# A nanobody against a Burkholderiales DUF4325 protein

The surface in question lies at the N-terminal end of a DUF4325 domain-containing protein from Burkholderiales. It comprises an opening strand, a short helical turn, a loop and the helix that follows. All structures and binding effects described here come from computation, with no measurement behind them.

Target sequence: MVNIHIKDLVPSASSYADGEVIFKLISEKVAAGEDVVVSFKEIPATPSAFINSAFVRLLEVTSIQNIQQHLKIVDSTKFINDLIKSRLLFASTRH

Starting nanobody: QVQLQESGGGLVQPGGSLRLSCAASGSTFSIVLMGWYRQVPGKERELVATINSDGKTNFADSARGRFTISRGNAKNTVYLQMNNLKPEDTAVYYCWSISRGRRYTMTWGQGTQVTVSS

Modelled complex:
């Protein structure tokens, strides 16, 4: 199990490039079926660009089912949770 | 346990080039990602480029095509080659790294000033 605190690793969760840092740390582990916990502690808001590069991009390397089983988002607001869910769902249906 | 030391900043005219260096010391075997952020006064730090232990790179849009990032022979030194510099590239450039221990943590260098005269 891997624990990621976004605030410890990027200065703000504000750009596509910041999200790619998170993606690089979690992508192989989620794809291999390892449990990964990502905390939004101290991050009250984030743009869709960060969400797209950090999490939605996981669909390039694994299935939506594997992401749902092994990626856990914690300490996040309802807005952030809804944004992640909607972007993942949208991206997974555009094959 | 990881320390980062930048060098190579300075004053350059528009269109010029600079090469920044970052030397890592300490527990360098734990480093999984290195790179550069920059900060314009009054703004948040922004990513410029990263390089992982396999040599794979990533660039911000503002840097792509003009900057390159590479590793030294011992993999503990990272270089940022900045070409065709513009006044908007003026910033403090920070070396940055992510290490894996019980948890992932990041380390910042102290920064080096790059000034591109207008």
């Amino acid at each position: 199990m891997v624990n990621i605190h976004i605030k410890d690793l990027v200065p703000s969760a504000s750009s596509y490039a910041d999200g790619e840092v998170i993606f690089k740390l979690i992508s192989e582990k989620v794809a291999a079926g390892e449990d990964v916990v990502v905390s939004f502690k101290e991050i009250p808001a984030t743009p869709s660009a960060f969400i797209n590069s950090a999490f939605v991009r996981l669909l390039e390397v694994t299935s939506i089912q594997n992401i749902q089983q092994h990626l856990k988002i914690v300490d996040s607001t309802k807005f952030i949770n809804d944004l992640i869910k909607s972007r993942l769902l949208f991206a997974s249906t555009r094959h | 346990q990881v320390q980062l030391q930048e060098s190579g900043g300075g004053l350059v005219q528009p269109g010029g080039s600079l090469r920044l260096s970052c030397a890592a010391s300490g527990s360098t075997f734990s480093i999984v990602l290195m790179g550069w952020y920059r900060q314009v006064p009054g703004k948040e730090r922004e990513l410029v480029a990263t390089i992982n232990s396999d040599g794979k790179t990533n660039f911000a849009d503002s840097a792509r095509g003009r900057f390159t990032i590479s590793r030294g022979n011992a993999k503990n030194t990272v270089y940022l080659q900045m070409n065709n510099l513009k006044p908007e590239d003026t910033a403090v450039y920070y070396c940055w790294s992510i290490s894996r221990g019980r948890r992932y943590t990041m380390t910042w260098g102290q920064g080096t000033q790059v000034t591109v005269s207008s």

Numbering runs sequentially along each chain and follows no antibody scheme. Each step makes one or more replacements in the template, meaning the best nanobody so far. The starting template has no reliably predicted position on the target.

## The CDR3 and CDR2 loops

The first step is Tyr104→Phe in CDR3, where the tyrosine has no contacts that can be assigned yet. Per the model, this probably lowers affinity for the target. The variant also lacks a settled pose, so contacts cannot explain what removing the hydroxyl costs.

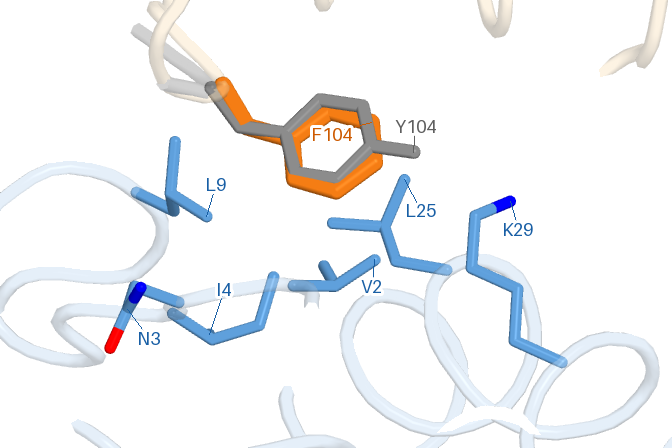
Tyr104→Phe near target Val2, Ile4, Leu9 and Leu25, with the old side chain gray, the new one orange and target residues blue, as in all the close-ups. Each close-up shows one of several predicted models, with close polar atoms joined by dashes; the description keeps to bonds found in a majority of the models.

Next is Asn58→Tyr in CDR2, again with no known partners for the old residue. Relative to the template, the predicted interaction is neither stronger nor weaker. The tyrosine hydrogen-bonds to target Glu20 and Arg57 and lies against Lys24 and Arg57. These contacts bring no clear advantage, and Asn58 stays.

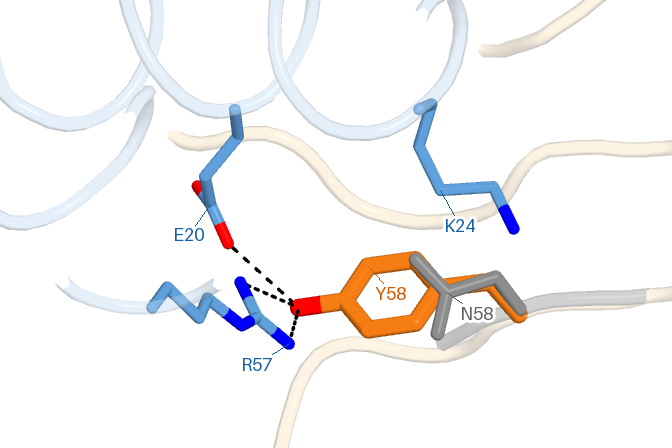
Asn58→Tyr with target Glu20, Lys24 and Arg57, the old binder superimposed on the new pose.

Tyr104→Trp puts a larger ring in place of the same unplaced tyrosine. Here predicted binding worsens. No dependable pose emerges, so the cause is unclear, and the starting sequence remains the template.

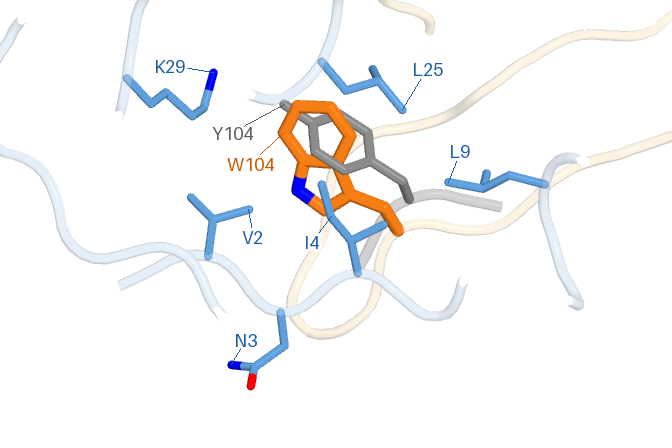
Tyr104→Trp near target Val2, Ile4, Leu9 and Leu25.

Asn52→Asp adds a negative charge to CDR2, at another residue without established contacts. With this replacement, predicted affinity climbs sharply. The nanobody now has a defined pose, in which Asp52 rests against target Lys24 and forms a salt bridge with it. Aspartate is nearly the same shape as asparagine, so the charge is the likely cause. This variant becomes the template.

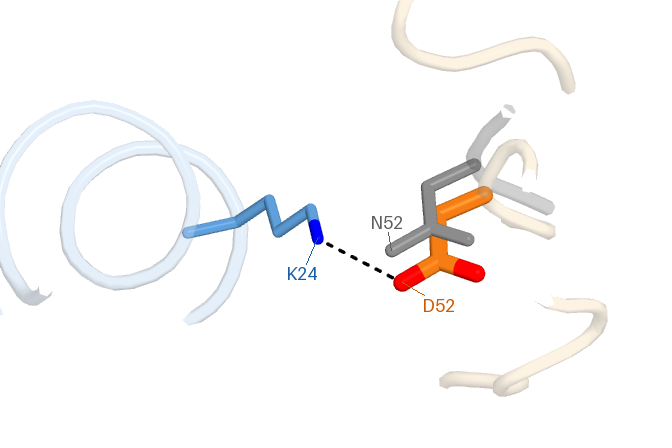
Asn52→Asp with target Lys24.

## CDR2 and the target helix

Thr50→Asp replaces a CDR2 threonine that only grazes target Val21. The model suggests that this lowers affinity greatly. Asp50 takes over the salt bridge to target Lys24, and binder Asp52 loses its hold there. Binder Lys56 gains a backbone hydrogen bond with Lys24, but binder Asp54 ends up near the like-charged target Glu28, and binder Trp96 loses its hydrogen bond to the target's Leu9 backbone. A competing carboxylate seems to pull the interface out of register, so Thr50 stays.

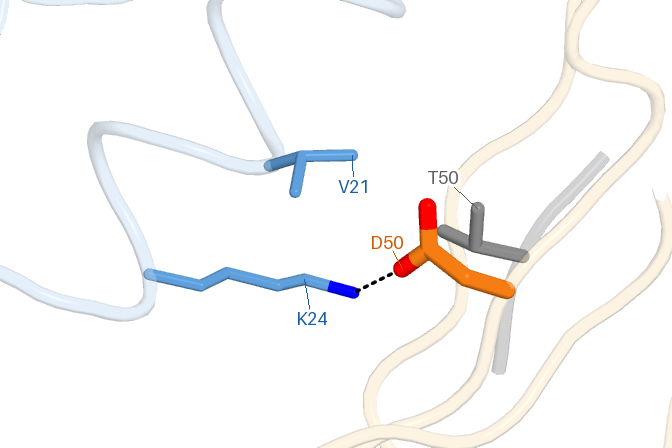
Thr50→Asp with target Val21 and Lys24.

The next step combines Ser53→Asn, Asn58→Asp and Met106→Leu. In the template, Ser53 has no lasting contact, Asn58 hydrogen-bonds to the target's Ala17 backbone and rests on Ala17 and Glu20, and Met106 in CDR3 covers target Asp8 and Leu9. Relative to the template, the modelled interaction is much weaker.

Asn53 still has no steady partner, and Leu106 keeps only Leu9. Asp58 pairs with target Lys24 while sitting close to the negative Glu20. Once again, binder Asp52 loses its salt bridge and Trp96 its hydrogen bond. The resemblance to Thr50→Asp casts suspicion on the extra acid, although no replacement is isolated here. None is kept.

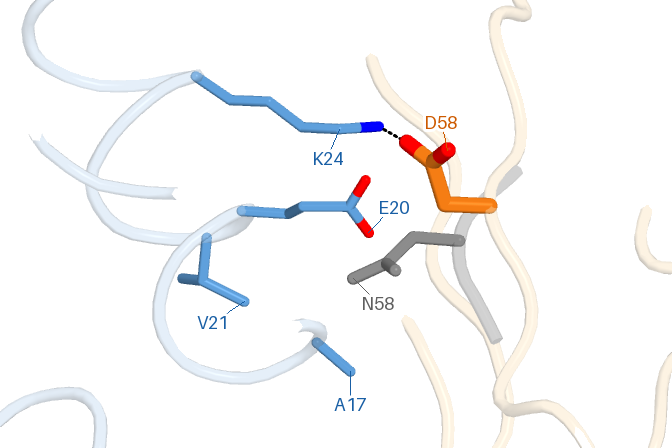
Asn58→Asp with target Ala17, Glu20, Val21 and Lys24.

Asp52→Gln exchanges the salt-bridge partner of target Lys24 for a longer, neutral amide. Predicted binding worsens drastically, and the pose becomes uncertain again. With both asparagine and glutamine faring poorly here, the charge appears to matter more than hydrogen bonding alone. Asp52 is retained.

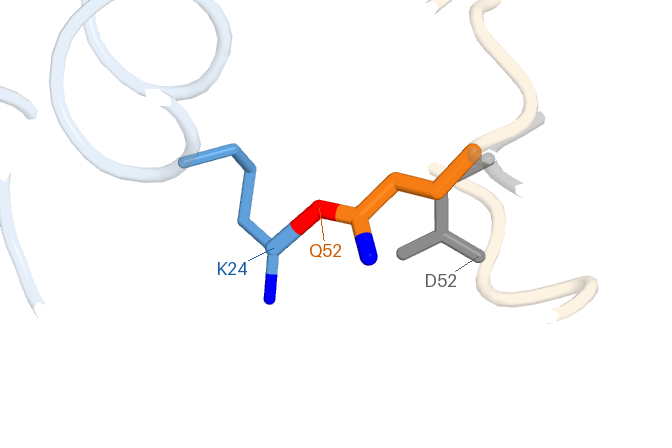
Asp52→Gln with target Lys24.

Phe59→Met changes a CDR2 residue that just brushes target Ala17. With this replacement, computed affinity is essentially preserved. Methionine makes no persistent contact, which suggests that the position is peripheral. The template keeps Phe59.

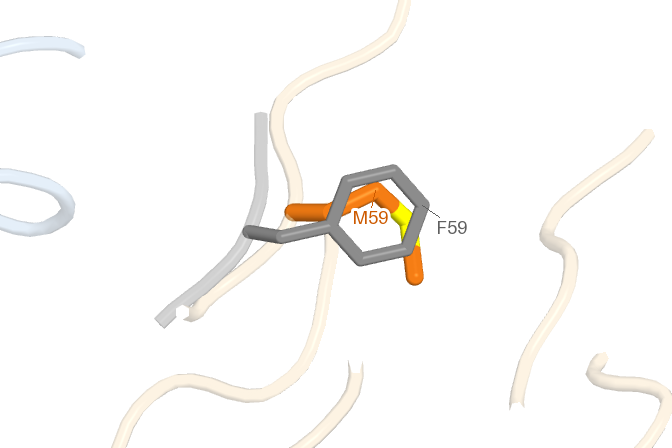
Phe59→Met, with no target residue near enough to be drawn.

## CDR1, CDR2 and CDR3 across the patch

Leu33→Ile alters a CDR1 side chain lying against target Val21 and Lys24. Per the model, it probably boosts affinity. Isoleucine touches the same residues, and binder Asp54 gains a salt bridge to Lys24. Branching closer to the backbone may improve the fit against the helix, though the contacts do not settle the cause. Ile33 joins Asp52 in the template.

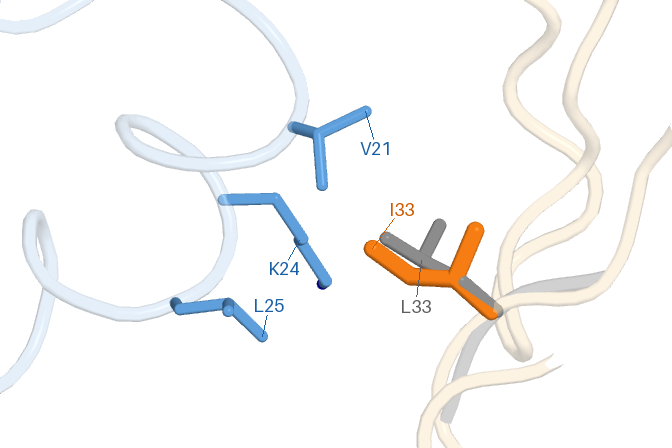
Leu33→Ile with target Val21, Lys24 and Leu25.

Asp54→Tyr, Asn58→Ser and Phe59→Ser come together in CDR2. Beforehand, Asp54 pairs with target Lys24, Asn58 engages Ala17 and Glu20, and Phe59 skims Ala17. Compared with the template, the predicted interaction is weaker.

Tyr54 only grazes target Glu28, Ser58 hydrogen-bonds to Glu20, and Ser59 has no steady partner. Target Pro11 now meets binder Met106 in place of framework Tyr37. Reduced packing along the helix and the missing charge could both contribute, but their effects cannot be separated. The template is unchanged.

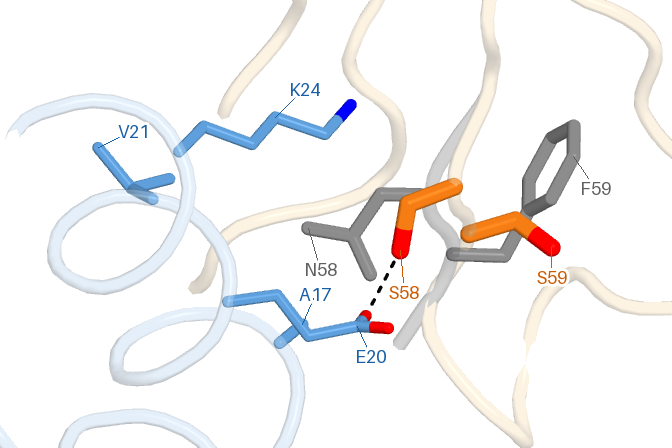
Asn58→Ser and Phe59→Ser with target Ala17, Glu20, Val21 and Lys24.

Tyr104→Glu returns to CDR3. In the current pose, the tyrosine nestles among target Val2, Ile4, Leu9 and Leu25 and hydrogen-bonds to the Leu25 backbone. Predicted binding worsens severely, leaving no trustworthy pose. A carboxylate is probably costly to bury among these nonpolar side chains, and it cannot cover them as the ring does. Tyr104 stays.

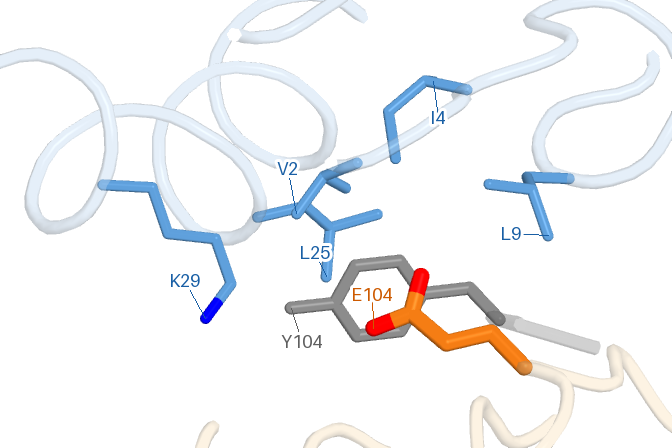
Tyr104→Glu laid onto the template's pose, with target Val2, Ile4, Leu9 and Leu25.

Asn58→Ile removes the amide that hydrogen-bonds to the target's Ala17 backbone and rests on Ala17 and Glu20. Where this replacement is made, modelled affinity stays about level. Isoleucine contacts target Ala17, Glu20 and Val21, while binder Asp54 loses its salt bridge. Added nonpolar contact may offset the lost polar interactions. The replacement is not adopted at this step.

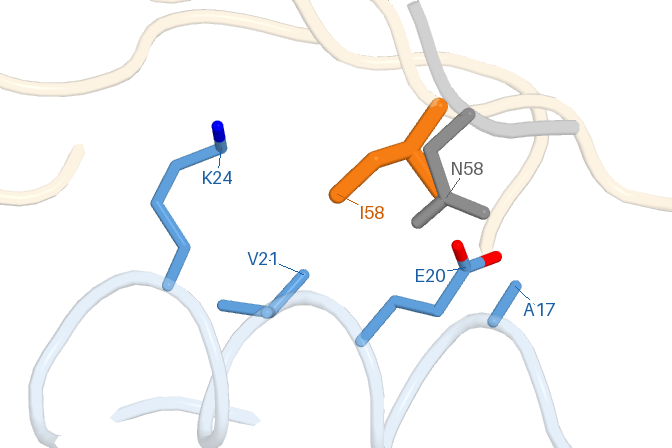
Asn58→Ile with target Ala17, Glu20, Val21 and Lys24.

## CDR3 and the target's N-terminal segment

Asn58→Ile is now combined with Arg102→Pro and Met106→Ala in CDR3. Asn58 has the contacts just described, Arg102 has no regular partner, and Met106 lies over target Asp8 and Leu9. According to the model, the combination probably raises affinity.

Ile58 again covers target Ala17, Glu20 and Val21, and binder Asp54 again loses its salt bridge. Ala106 still touches target Leu9. Pro102 and binder Tyr104 form backbone-to-backbone hydrogen bonds with target Asn3, and binder Arg103 settles against Asn3 and His5.

Since Ile58 alone was neutral, the gain likely involves the CDR3 changes. Proline may stiffen the loop in a shape that pairs with the target strand, or alanine may let it approach more closely, but neither is tested alone. All three enter the template.

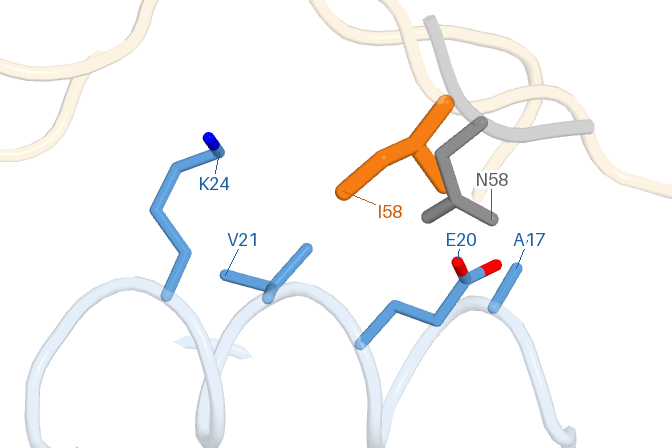
Asn58→Ile, one of this step's replacements, with target Ala17, Glu20, Val21 and Lys24.

Ile98→Phe enlarges a CDR3 side chain seated on target Leu9 and Leu25. Relative to the template, the computed interaction is far weaker. Phenylalanine reaches the same leucines, but its neighbours shift. Binder Trp96 loses both its Leu9 hydrogen bond and its Val21 contact, and Tyr104 leaves target Ile4. New contacts from binder Ile33 to Leu25, Tyr37 to the Leu9 backbone and Ile58 to Lys24 do not compensate. The ring is probably too bulky for this spot, so Ile98 stays.

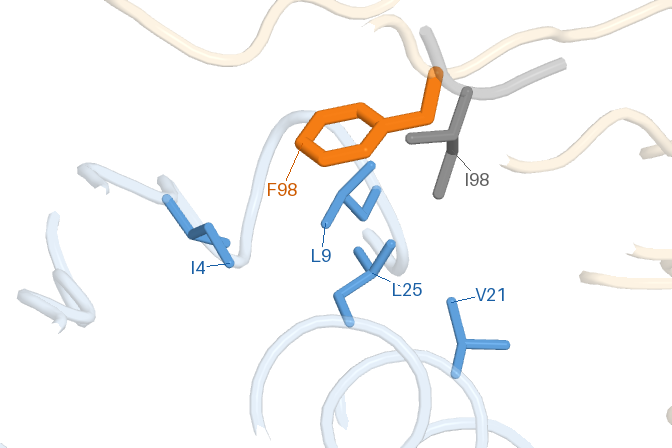
Ile98→Phe with target Ile4, Leu9, Val21 and Leu25.

Tyr104→His changes the ring that covers target Val2, Ile4, Leu9 and Leu25, at a residue whose backbone pairs with Asn3. In this case predicted binding holds. Histidine gives up Val2 but keeps the other contacts. A modestly sized ring with a polar group may be what suits the site, which would also fit the poorer results for phenylalanine and tryptophan, although those come from a template without a defined pose. Tyr104 is kept.

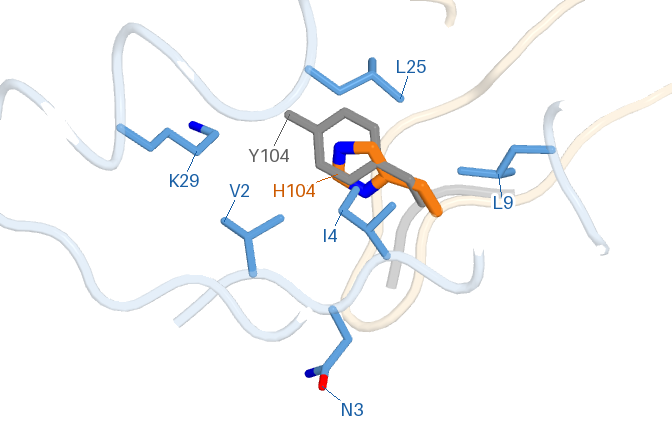
Tyr104→His with target Val2, Asn3, Ile4, Leu9 and Leu25.

Another step joins Phe59→Leu, Tyr104→Lys and Ala106→Ser. Phe59 brushes target Ala17, Tyr104 spans the nonpolar patch and pairs with Asn3, and Ala106 touches Leu9. With these replacements, expected affinity falls steeply.

Leu59 remains marginal, Ser106 keeps Leu9 and adds a hydrogen bond to the target's Asp8 backbone, and binder Ile33 reaches Leu25. Lys104 retains Ile4 and Leu9 but loses Val2, Leu25 and the Asn3 pairing. Given the glutamate result, a charge replacing the ring is a plausible cause, though it is not isolated. None of these is carried forward.

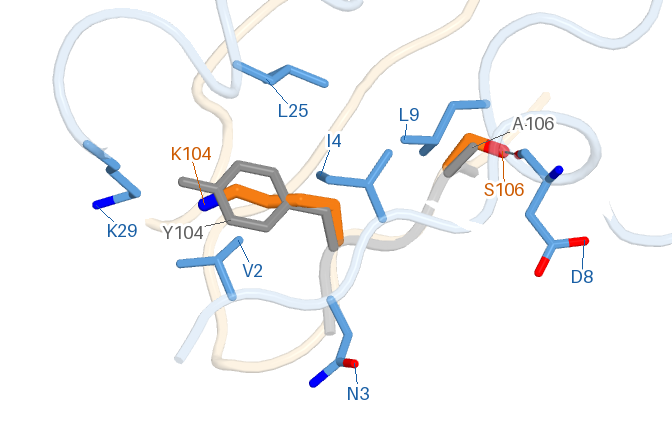
Tyr104→Lys and Ala106→Ser with target Asn3, Ile4, Asp8, Leu9 and Leu25.

## The whole interface

The best design carries Leu33→Ile, Asn52→Asp, Asn58→Ile, Arg102→Pro and Met106→Ala. It has a confidently modelled interface and is predicted to bind far better than the starting nanobody.

Final sequence: QVQLQESGGGLVQPGGSLRLSCAASGSTFSIVIMGWYRQVPGKERELVATIDSDGKTIFADSARGRFTISRGNAKNTVYLQMNNLKPEDTAVYYCWSISRGPRYTATWGQGTQVTVSS

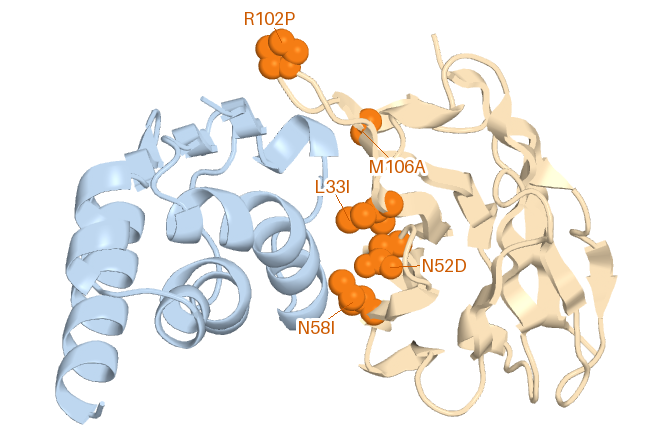
The final complex, with the target pale blue, the binder pale orange and side chains that differ from the start shown as orange spheres.

Along the target helix, the predictions favor aspartate at binder position 52, paired with target Lys24. They also favor isoleucine over leucine at 33. Position 58 accepts either asparagine or isoleucine over target Ala17 and Glu20, and position 59 appears to contribute little.

On the nonpolar patch formed by target Val2, Ile4, Leu9 and Leu25, they favor a compact aliphatic residue at binder position 98 and tyrosine or histidine at 104. The CDR3 backbone pairs with target Asn3 in the design carrying Pro102 and Ala106, while binder Arg103 forms a salt bridge with target Asp8. Binder Trp96 holds the target's Leu9 backbone and Val21. Framework Tyr37 and Trp108 cover target Pro11, and framework Leu47 covers Ala17, though none of these last five binder positions is varied.

The predictions argue against a neutral amide at 52, extra acids that displace Asp52 from target Lys24, a bulky ring at 98 and a charged chain in place of the ring at 104.